# Side-chain replacements in an antibody Fv against GTP cyclohydrolase

The target is GTP cyclohydrolase from Lactobacillaceae.

Target sequence: MFDQDEERFATLGLAAKLPSAVIDGIWDIIDQNLKGVVRLPRVLQFALIARNGQVTVAFDAQHDAIMEFDLPVNYQREFPETVAVLDDGQYQTMMLMDELSV

Starting Fv, numbered sequentially along each chain: VH: EVQLVQSGAEVKKPGASVKVSCKASGYTDTYSLMHWVRQAPGQGLEWIGGIRPYNGKTKYRQKFQGRVTMTADTSTSTVYMELSSLRSEDTAVYYCARFSLREFSPKLLSPSNVWGQGTLVTVSS VL: DVQVTQSPSSLSASVGDRVTITCRSSQSLYDPDYPARLSWYLHKPGKAPQLLIYEVSNRASGVPDRFSGSGSGTDFTLTISSLQPEDFATYYCMQKLDGTRTFGQGTKVEIK

In silico complex, binder last:
């Protein structure tokens, strides 16, 4: 799951609500902090939290293991509360929760 | 509209190196792979490798391992492919491209199936 | 690396003809959960390659329904049911396996 040699995409809907610095940050969290550390399901969910005026990304690794990562990006109230990343076996797509079909 | 614009044609001697640039114009992302594909005269398309610009991770076809280097400069939306130890059989048109094996719904940030105009590299003694 | 072989390497045909091109991989593309990662491209001199078919049998947007794809495992086919003047081009299959993309050697479709 989430191998770096697969194609990665973001939806237009997500990019309309998040700056590239947050999108890139979530990819970095997957590659540097999650892959090989915890077992990853097909759908990853990341909560975006405001802390000290900046974005903190929270990932529930289950069983009371919440992992948090600070990004040097100012928080905006218009940001979605949660971002989804789907690995469908060929592609990895970052999207809004309401774009997660079906 | 997204376009991929490549550097101009090159003429090289055997044993030299060539570095081809590919600049994305229009809106594009840095986390999708940029691929390099070549076509020698009278031959088919040959995938060389690809790079993910935001982290610089590369995958090369084994045939080119050790002779090819791909790099990216996200501040200028430009990727580069350098091929060393050139031989006459490296004479080809070199393309950068973004492509995928599947269309998506919803609409993606970066379009798939976009190709540069090609760069002719001629290697002659 | 995986070898990908197209047949024929070239063919001559007339407008209205049915054309069949085959693509064979040296390694199975079968996946129990997902479509095989096999695509077909059309390429004309001086133009970028155009995606026709993805995931074996799905037409890309704007591609006429005279183009169809089929196959499984190691053997795949592109069919043009009634060749049109704009279809004289070189056709490539392309596969992804283990992070590597491999084009077939191409099939040139020429006017008879």
């Amino acid at each position: 799951m989430f191998d770096q040699d697969e194609e990665r995409f973001a939806t237009l809907g997500l990019a309309a609500k998040l700056p590239s610095a947050v999108i890139d940050g979530i990819w970095d969290i997957i590659d540097q902090n999650l892959k090989g550390v915890v077992r990853l399901p097909r759908v990853l969910q990341f909560a975006l939290i405001a802390r000290n005026g900046q974005v903190t990304v929270a990932f529930d690794a289950q069983h009371d293991a919440i992992m948090e990562f600070d990004l040097p990006v100012n928080y905006q109230r218009e940001f979605p509360e949660t971002v989804a990343v789907l690995d469908d076996g060929q592609y990895q797509t970052m999207m809004l929760m309401d774009e997660l079909s079906v | 509209e997204v376009q991929l614009v490549q550097s101009g044609a090159e003429v090289k001697k055997p044993g030299a190196s060539v570095k081809v640039s590919c600049k994305a114009s229009g809106y594009t992302d840095t986390y999708s792979l940029m691929h390099w594909v070549r076509q020698a005269p009278g031959q088919g398309l040959e995938w060389i490798g690809g790079i993910r610009p935001y982290n610089g991770k590369t995958k090369y076809r084994q045939k080119f391992q050790g002779r090819v280097t791909m790099t990216a400069d996200t501040s200028t939306s430009t990727v580069y492919m350098e091929l060393s130890s050139l031989r006459s059989e490296d004479t080809a048109v070199y393309y950068c491209a973004r492509f995928s094996l599947r269309e998506f719904s919803p609409k993606l940030l970066s379009p798939s199936n976009v190709w540069g105009q090609g760069t002719l590299v001629t290697v002659s003694s | 690396d995986v070898q990908v072989t197209q047949s024929p390497s070239s063919l001559s045909a007339s407008v209205g003809d049915r054309v069949t091109i085959t693509c064979r991989s040296s390694q199975s593309l079968y996946d129990p959960d997902y479509p095989a990662r096999l695509s077909w491209y059309l390429h004309k001199p001086g133009k970028a390659p155009q995606l026709l078919i993805y995931e074996v049998s799905n037409r890309a947007s704007g591609v006429p329904d005279r183009f169809s794809g089929s196959g499984s495992g190691t053997d795949f086919t592109l069919t043009i049911s009634s060749l049109q003047p704009e279809d004289f081009a070189t056709y490539y299959c392309m596969q992804k396996l283990d992070g590597t993309r491999t084009f077939g050697q191409g099939t040139k479709v020429e006017i008879k």

Every structure and outcome here came from comparing computed models, and none was measured.

## Trial 1: VH R52S

VH Arg52, in CDR-H2, hydrogen-bonded to the backbone of target Gln4 and Glu6 and lay against target Arg8 despite their like charges. With serine, predicted affinity fell sharply, and the starting design remained the template. No reliable pose emerged, but serine was probably too short to reach that backbone.

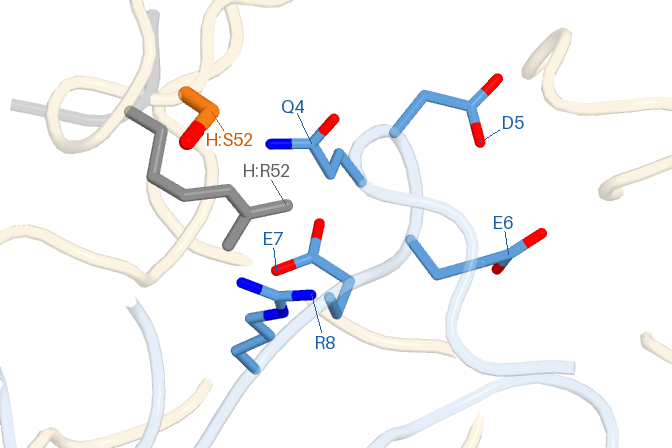
VH R52S beside target Gln4 to Arg8, with the old side chain gray, the new one orange and target residues blue. Here and below, any dashes link polar atoms that lie close in one sampled model; only those that persist from model to model count as bonds in the text.

## Trial 2: VL K96N

VL Lys96, in CDR-L3, only grazed target Asp5, Glu6 and Gln90. The replacement brought a large fall in predicted affinity and left the pose uncertain. A positive charge near the two acidic residues may have mattered even without close contact.

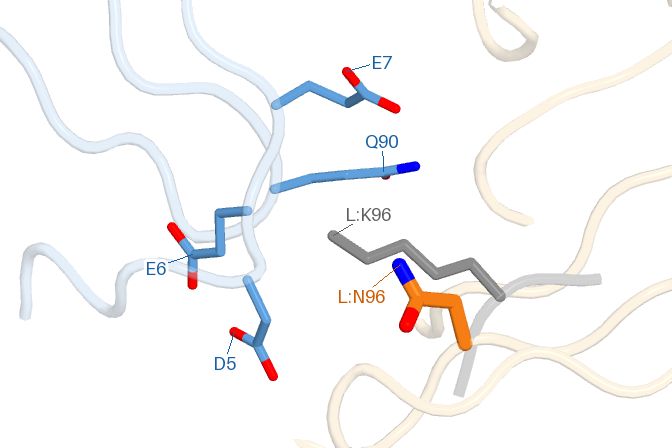
VL K96N with target Asp5, Glu6, Glu7 and Gln90.

## Trial 3: VH F104Y

In CDR-H3, VH Phe104 rested against target Phe9 and Tyr91. Predicted affinity fell with tyrosine. The variant could not be placed with confidence, though an added hydroxyl may have suited this hydrophobic patch poorly.

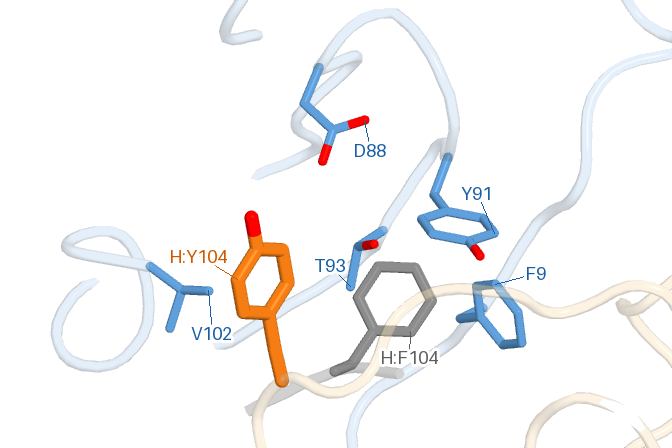
VH F104Y with target residues including Phe9 and Tyr91.

## Trial 4: VH K57Y

VH Lys57, in CDR-H2, leaned on target Gln4. Predicted affinity rose sharply, and this variant became the template. Tyrosine covered both target Gln4 and Asp5, and the backbone of VL Gly99 gained a hydrogen bond to that aspartate, although VH Phe104 left target Tyr91. The broad ring probably gave the target loop a firmer surface than flexible lysine had.

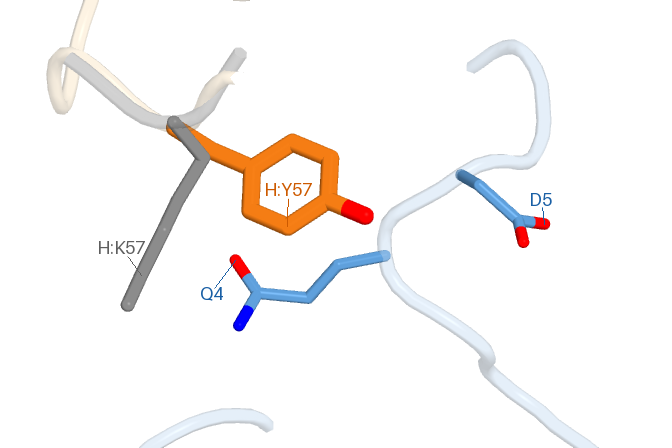
VH K57Y with target Gln4 and Asp5.

## Trial 5: VH L33N/L101W

VH Leu33, in CDR-H1, touched target Asp5 and bonded through its backbone to target Glu7. VH Leu101, in CDR-H3, had no consistent contact in this template. Together the replacements made predicted affinity fall steeply. Tryptophan reached target Tyr91, but asparagine only skimmed target Gln4 to Glu7, and VL Lys96 lost a salt bridge to target Asp5. A loosened hold on that stretch could explain the fall, though neither replacement was tested alone.

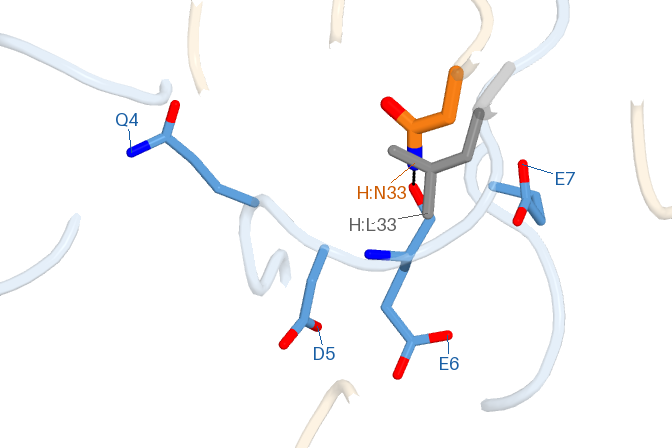
VH L33N with target Gln4 to Glu7.

## Trial 6: VH N55K / VL Y34N

VH Asn55, in CDR-H2, brushed target Gln4 and Asp31. VL Tyr34, in CDR-L1, hydrogen-bonded to target Arg42 and packed against it and target Asp88 and Gly89. Predicted affinity fell for the pair. Lysine formed a salt bridge with target Asp28, while the new asparagine touched target Gly89 and Gln90. Losing the ring's contacts may have outweighed the new bridge.

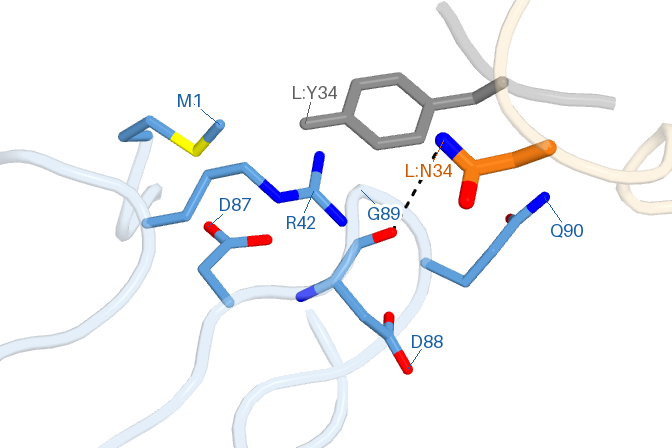
VL Y34N with target residues including Arg42, Asp88, Gly89 and Gln90.

## Trial 7: VH K107N

VH Lys107, in CDR-H3, made only glancing contact with target Glu99. Predicted affinity held about level, so the template was kept. Asparagine found no lasting partner, which suggested that the lysine side chain had contributed little.

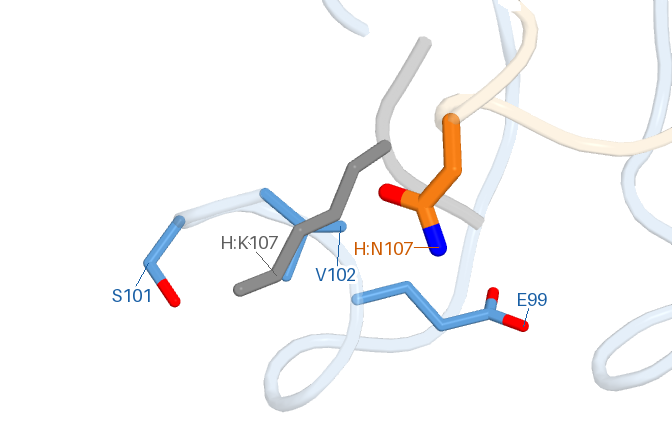
VH K107N with target Glu99, Ser101 and Val102.

## Trial 8: VH L33R/Y57A

VH Leu33 contacted target Asp5 and Glu7, and VH Tyr57 covered target Gln4 and Asp5. A large fall in predicted affinity followed their replacement. Arginine kept the backbone bond to target Glu7, but alanine made no stable contact, and VL Lys96, Gly99 and Arg101 all lost bonds to target Asp5. The pair apparently dismantled the network around that aspartate.

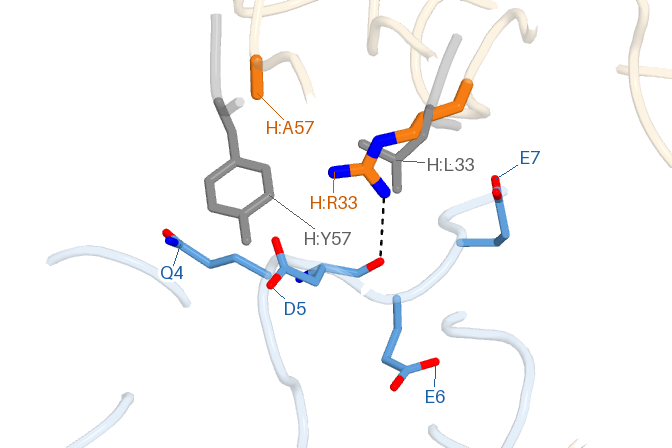
VH L33R/Y57A with target Gln4 to Glu7.

## Trial 9: VH L33R/R102S

VH Leu33, against target Asp5 and Glu7, was replaced along with VH Arg102, a CDR-H3 residue then lightly touching target Tyr91 and Thr93. Predicted affinity fell. VH Arg33 lay against target Asp5 and bonded to its backbone, while serine had no regular partner. The same VL bonds vanished as in trial 8, hinting that arginine displaced them, although its share of the fall was not isolated.

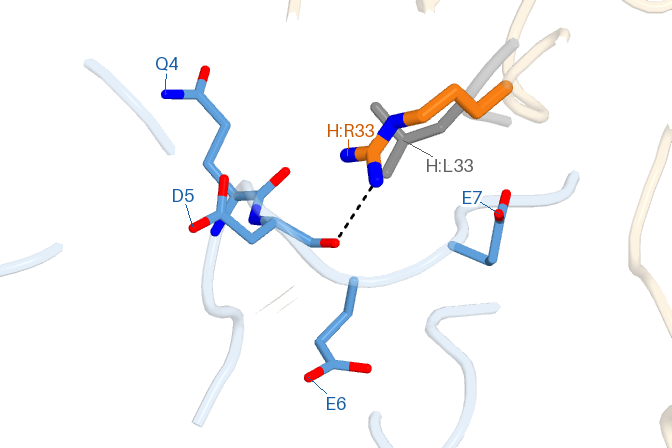
VH L33R with target Gln4 to Glu7.

## Trial 10: VH K107N / VL R101Y

VH Lys107 grazed target Glu99. VL Arg101, in CDR-L3, formed a salt bridge with target Glu7 and bonded to the backbone of target Asp5. Predicted affinity rose, and both replacements entered the template. VH Asn107 made a backbone-to-backbone bond with target Leu12, and VL Tyr101 hydrogen-bonded to target Glu7. At target Asp5, VL Lys96 traded its salt bridge for a backbone bond and VL Gly99 let go. Since K107N alone had been neutral, the gain probably required the tyrosine, by itself or together with the asparagine.

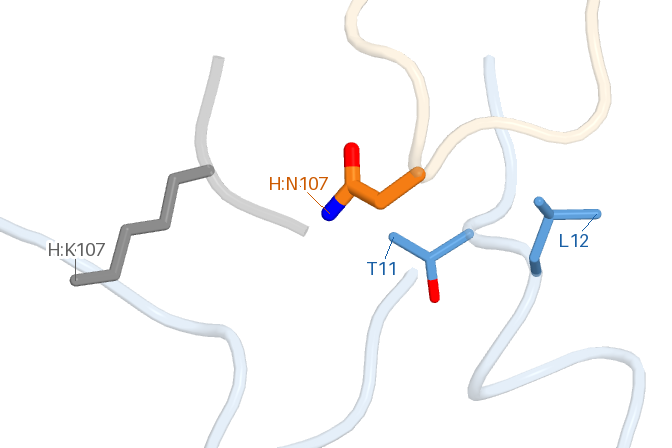
VH K107N with target Thr11 and Leu12, the old binder overlaid on the new pose.

## Trial 11: VH F104L

In this template, VH Phe104 had no persistent contact with the target. Leucine made predicted affinity rise and was carried forward. It settled against target Phe9 and Tyr91. Elsewhere, VH Tyr54 switched its hydrogen bond from target Asp28 to Arg8, and VH His35 lost its bond to target Glu7. Given the earlier fall with tyrosine, a smaller nonpolar side chain seemed to fit this patch better than an aromatic ring.

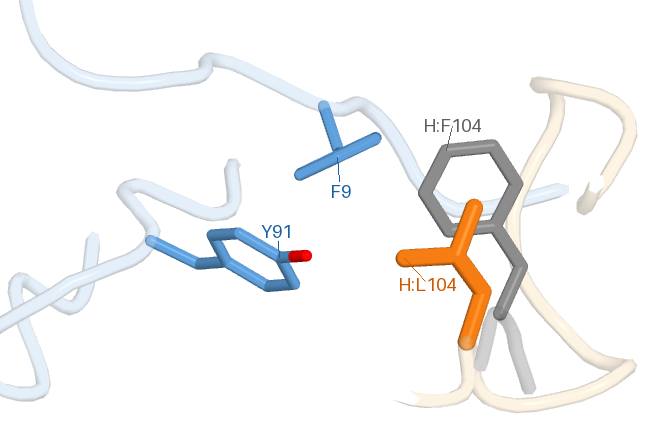
VH F104L with target Phe9 and Tyr91.

## Trial 12: VH L104P/L109G

VH Leu104 sat against target Phe9 and Tyr91. Further along CDR-H3, VH Leu109 touched target Ala15 and paired backbones with target Ala10. Predicted affinity fell when both were replaced. Neither new residue kept a steady contact. Both reduced hydrophobic surface, and rigid proline or flexible glycine may also have reshaped the loop.

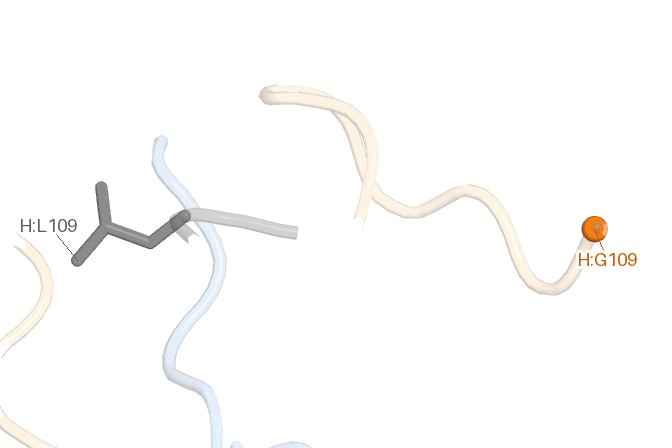
VH L109G, the old binder overlaid on the new pose, with no target residue near enough to draw.

## Trial 13: VH Y57S

VH Tyr57 lay across target Gln4 and Asp5. With serine there, predicted affinity fell. The short side chain scarcely reached target Gln4, supporting the idea that tyrosine's value lay in its ring and reach, which a hydroxyl alone could not supply.

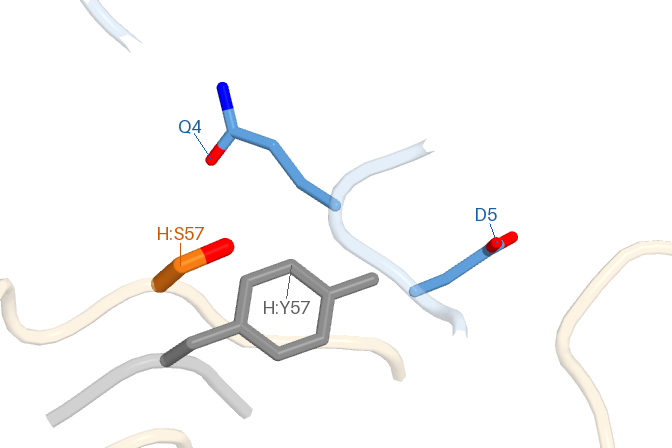
VH Y57S with target Gln4 and Asp5.

## Trial 14: VH S110G

VH Ser110, in CDR-H3, rested on target Phe9. Removing its side chain led to a fall in predicted affinity. Glycine lost the contact while the rest of the interface held, so the likely cost was that small packing surface, a looser loop, or both.

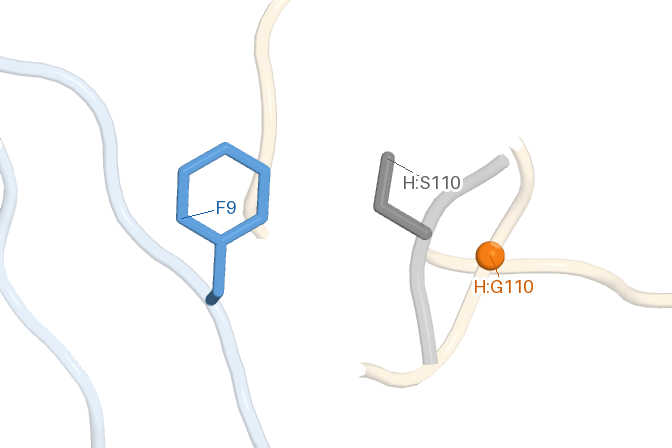
VH S110G with target Phe9.

## Trial 15: VH R52S

VH Arg52 still held the backbone of target Gln4 and Glu6 and lay alongside target Arg8. As in trial 1, predicted affinity fell sharply. Serine made no lasting contact, and VH Tyr54 lost its bond to target Arg8. Arginine's hydrogen bonds and packing apparently outweighed any repulsion between like charges.

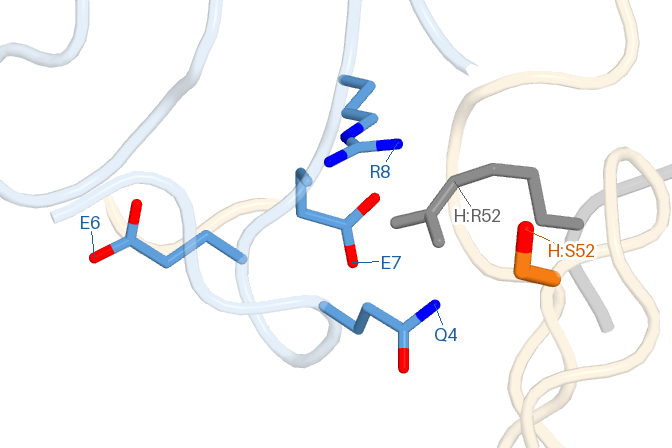
VH R52S with target Gln4, Glu6, Glu7 and Arg8.

## Trial 16: VH S32D/Y57V

VH Ser32, in CDR-H1, paired backbones with target Arg8 and touched target Phe9, while VH Tyr57 covered target Gln4 and Asp5. Predicted affinity fell, leaving the template unchanged. Aspartate lay against target Arg8 and bonded to its backbone, but the backbone pairing was gone, and valine hardly met target Gln4. Ring loss plausibly contributed, as in trial 13, while the aspartate's own effect remained unknown.

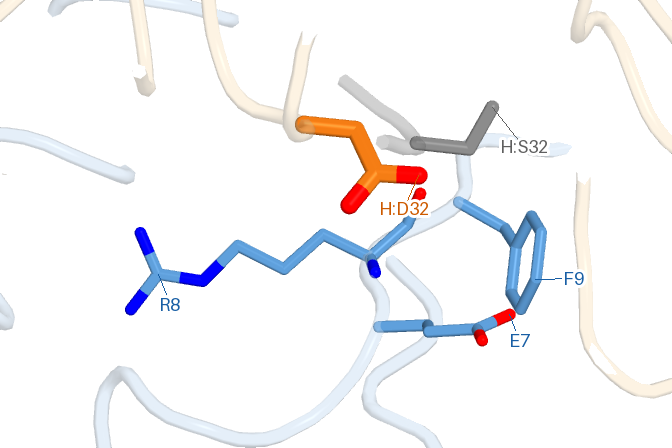
VH S32D with target Glu7, Arg8 and Phe9.

## What the predictions favored

The best design was the template from trial 11, carrying VH K57Y/F104L/K107N and VL R101Y. Its predicted affinity stood far above that of the start, and its interface was modelled with confidence.

Final Fv: VH: EVQLVQSGAEVKKPGASVKVSCKASGYTDTYSLMHWVRQAPGQGLEWIGGIRPYNGYTKYRQKFQGRVTMTADTSTSTVYMELSSLRSEDTAVYYCARFSLRELSPNLLSPSNVWGQGTLVTVSS VL: DVQVTQSPSSLSASVGDRVTITCRSSQSLYDPDYPARLSWYLHKPGKAPQLLIYEVSNRASGVPDRFSGSGSGTDFTLTISSLQPEDFATYYCMQKLDGTYTFGQGTKVEIK

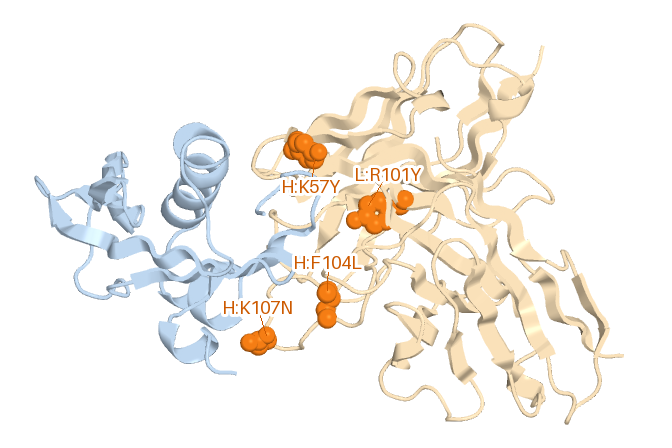
The final complex, with the target pale blue, the binder pale orange and side chains that differ from the start as orange spheres.

Along target Gln4 to Arg8, the predictions favored arginine at VH 52 to reach the backbone and a tyrosine ring at VH 57 for packing. The acidic residues of this stretch were best met by lysine at VL 96 and, in the company of VH Asn107, a hydrogen-bonding tyrosine at VL 101.

At target Phe9 and Tyr91, they favored nonpolar leucine at VH 104, with VH Ser110 adding contact to the phenylalanine. VH Leu33, VH Leu109 and VL Tyr34 also appeared worth keeping, though that evidence came only from paired replacements.

The predictions argued against short side chains at VH 52 and 57, loss of charge at VL 96, tyrosine at VH 104 and glycine at VH 110. Less certainly, they disfavored polar or charged residues at VH 33 and proline or glycine in place of the leucines at VH 104 and 109.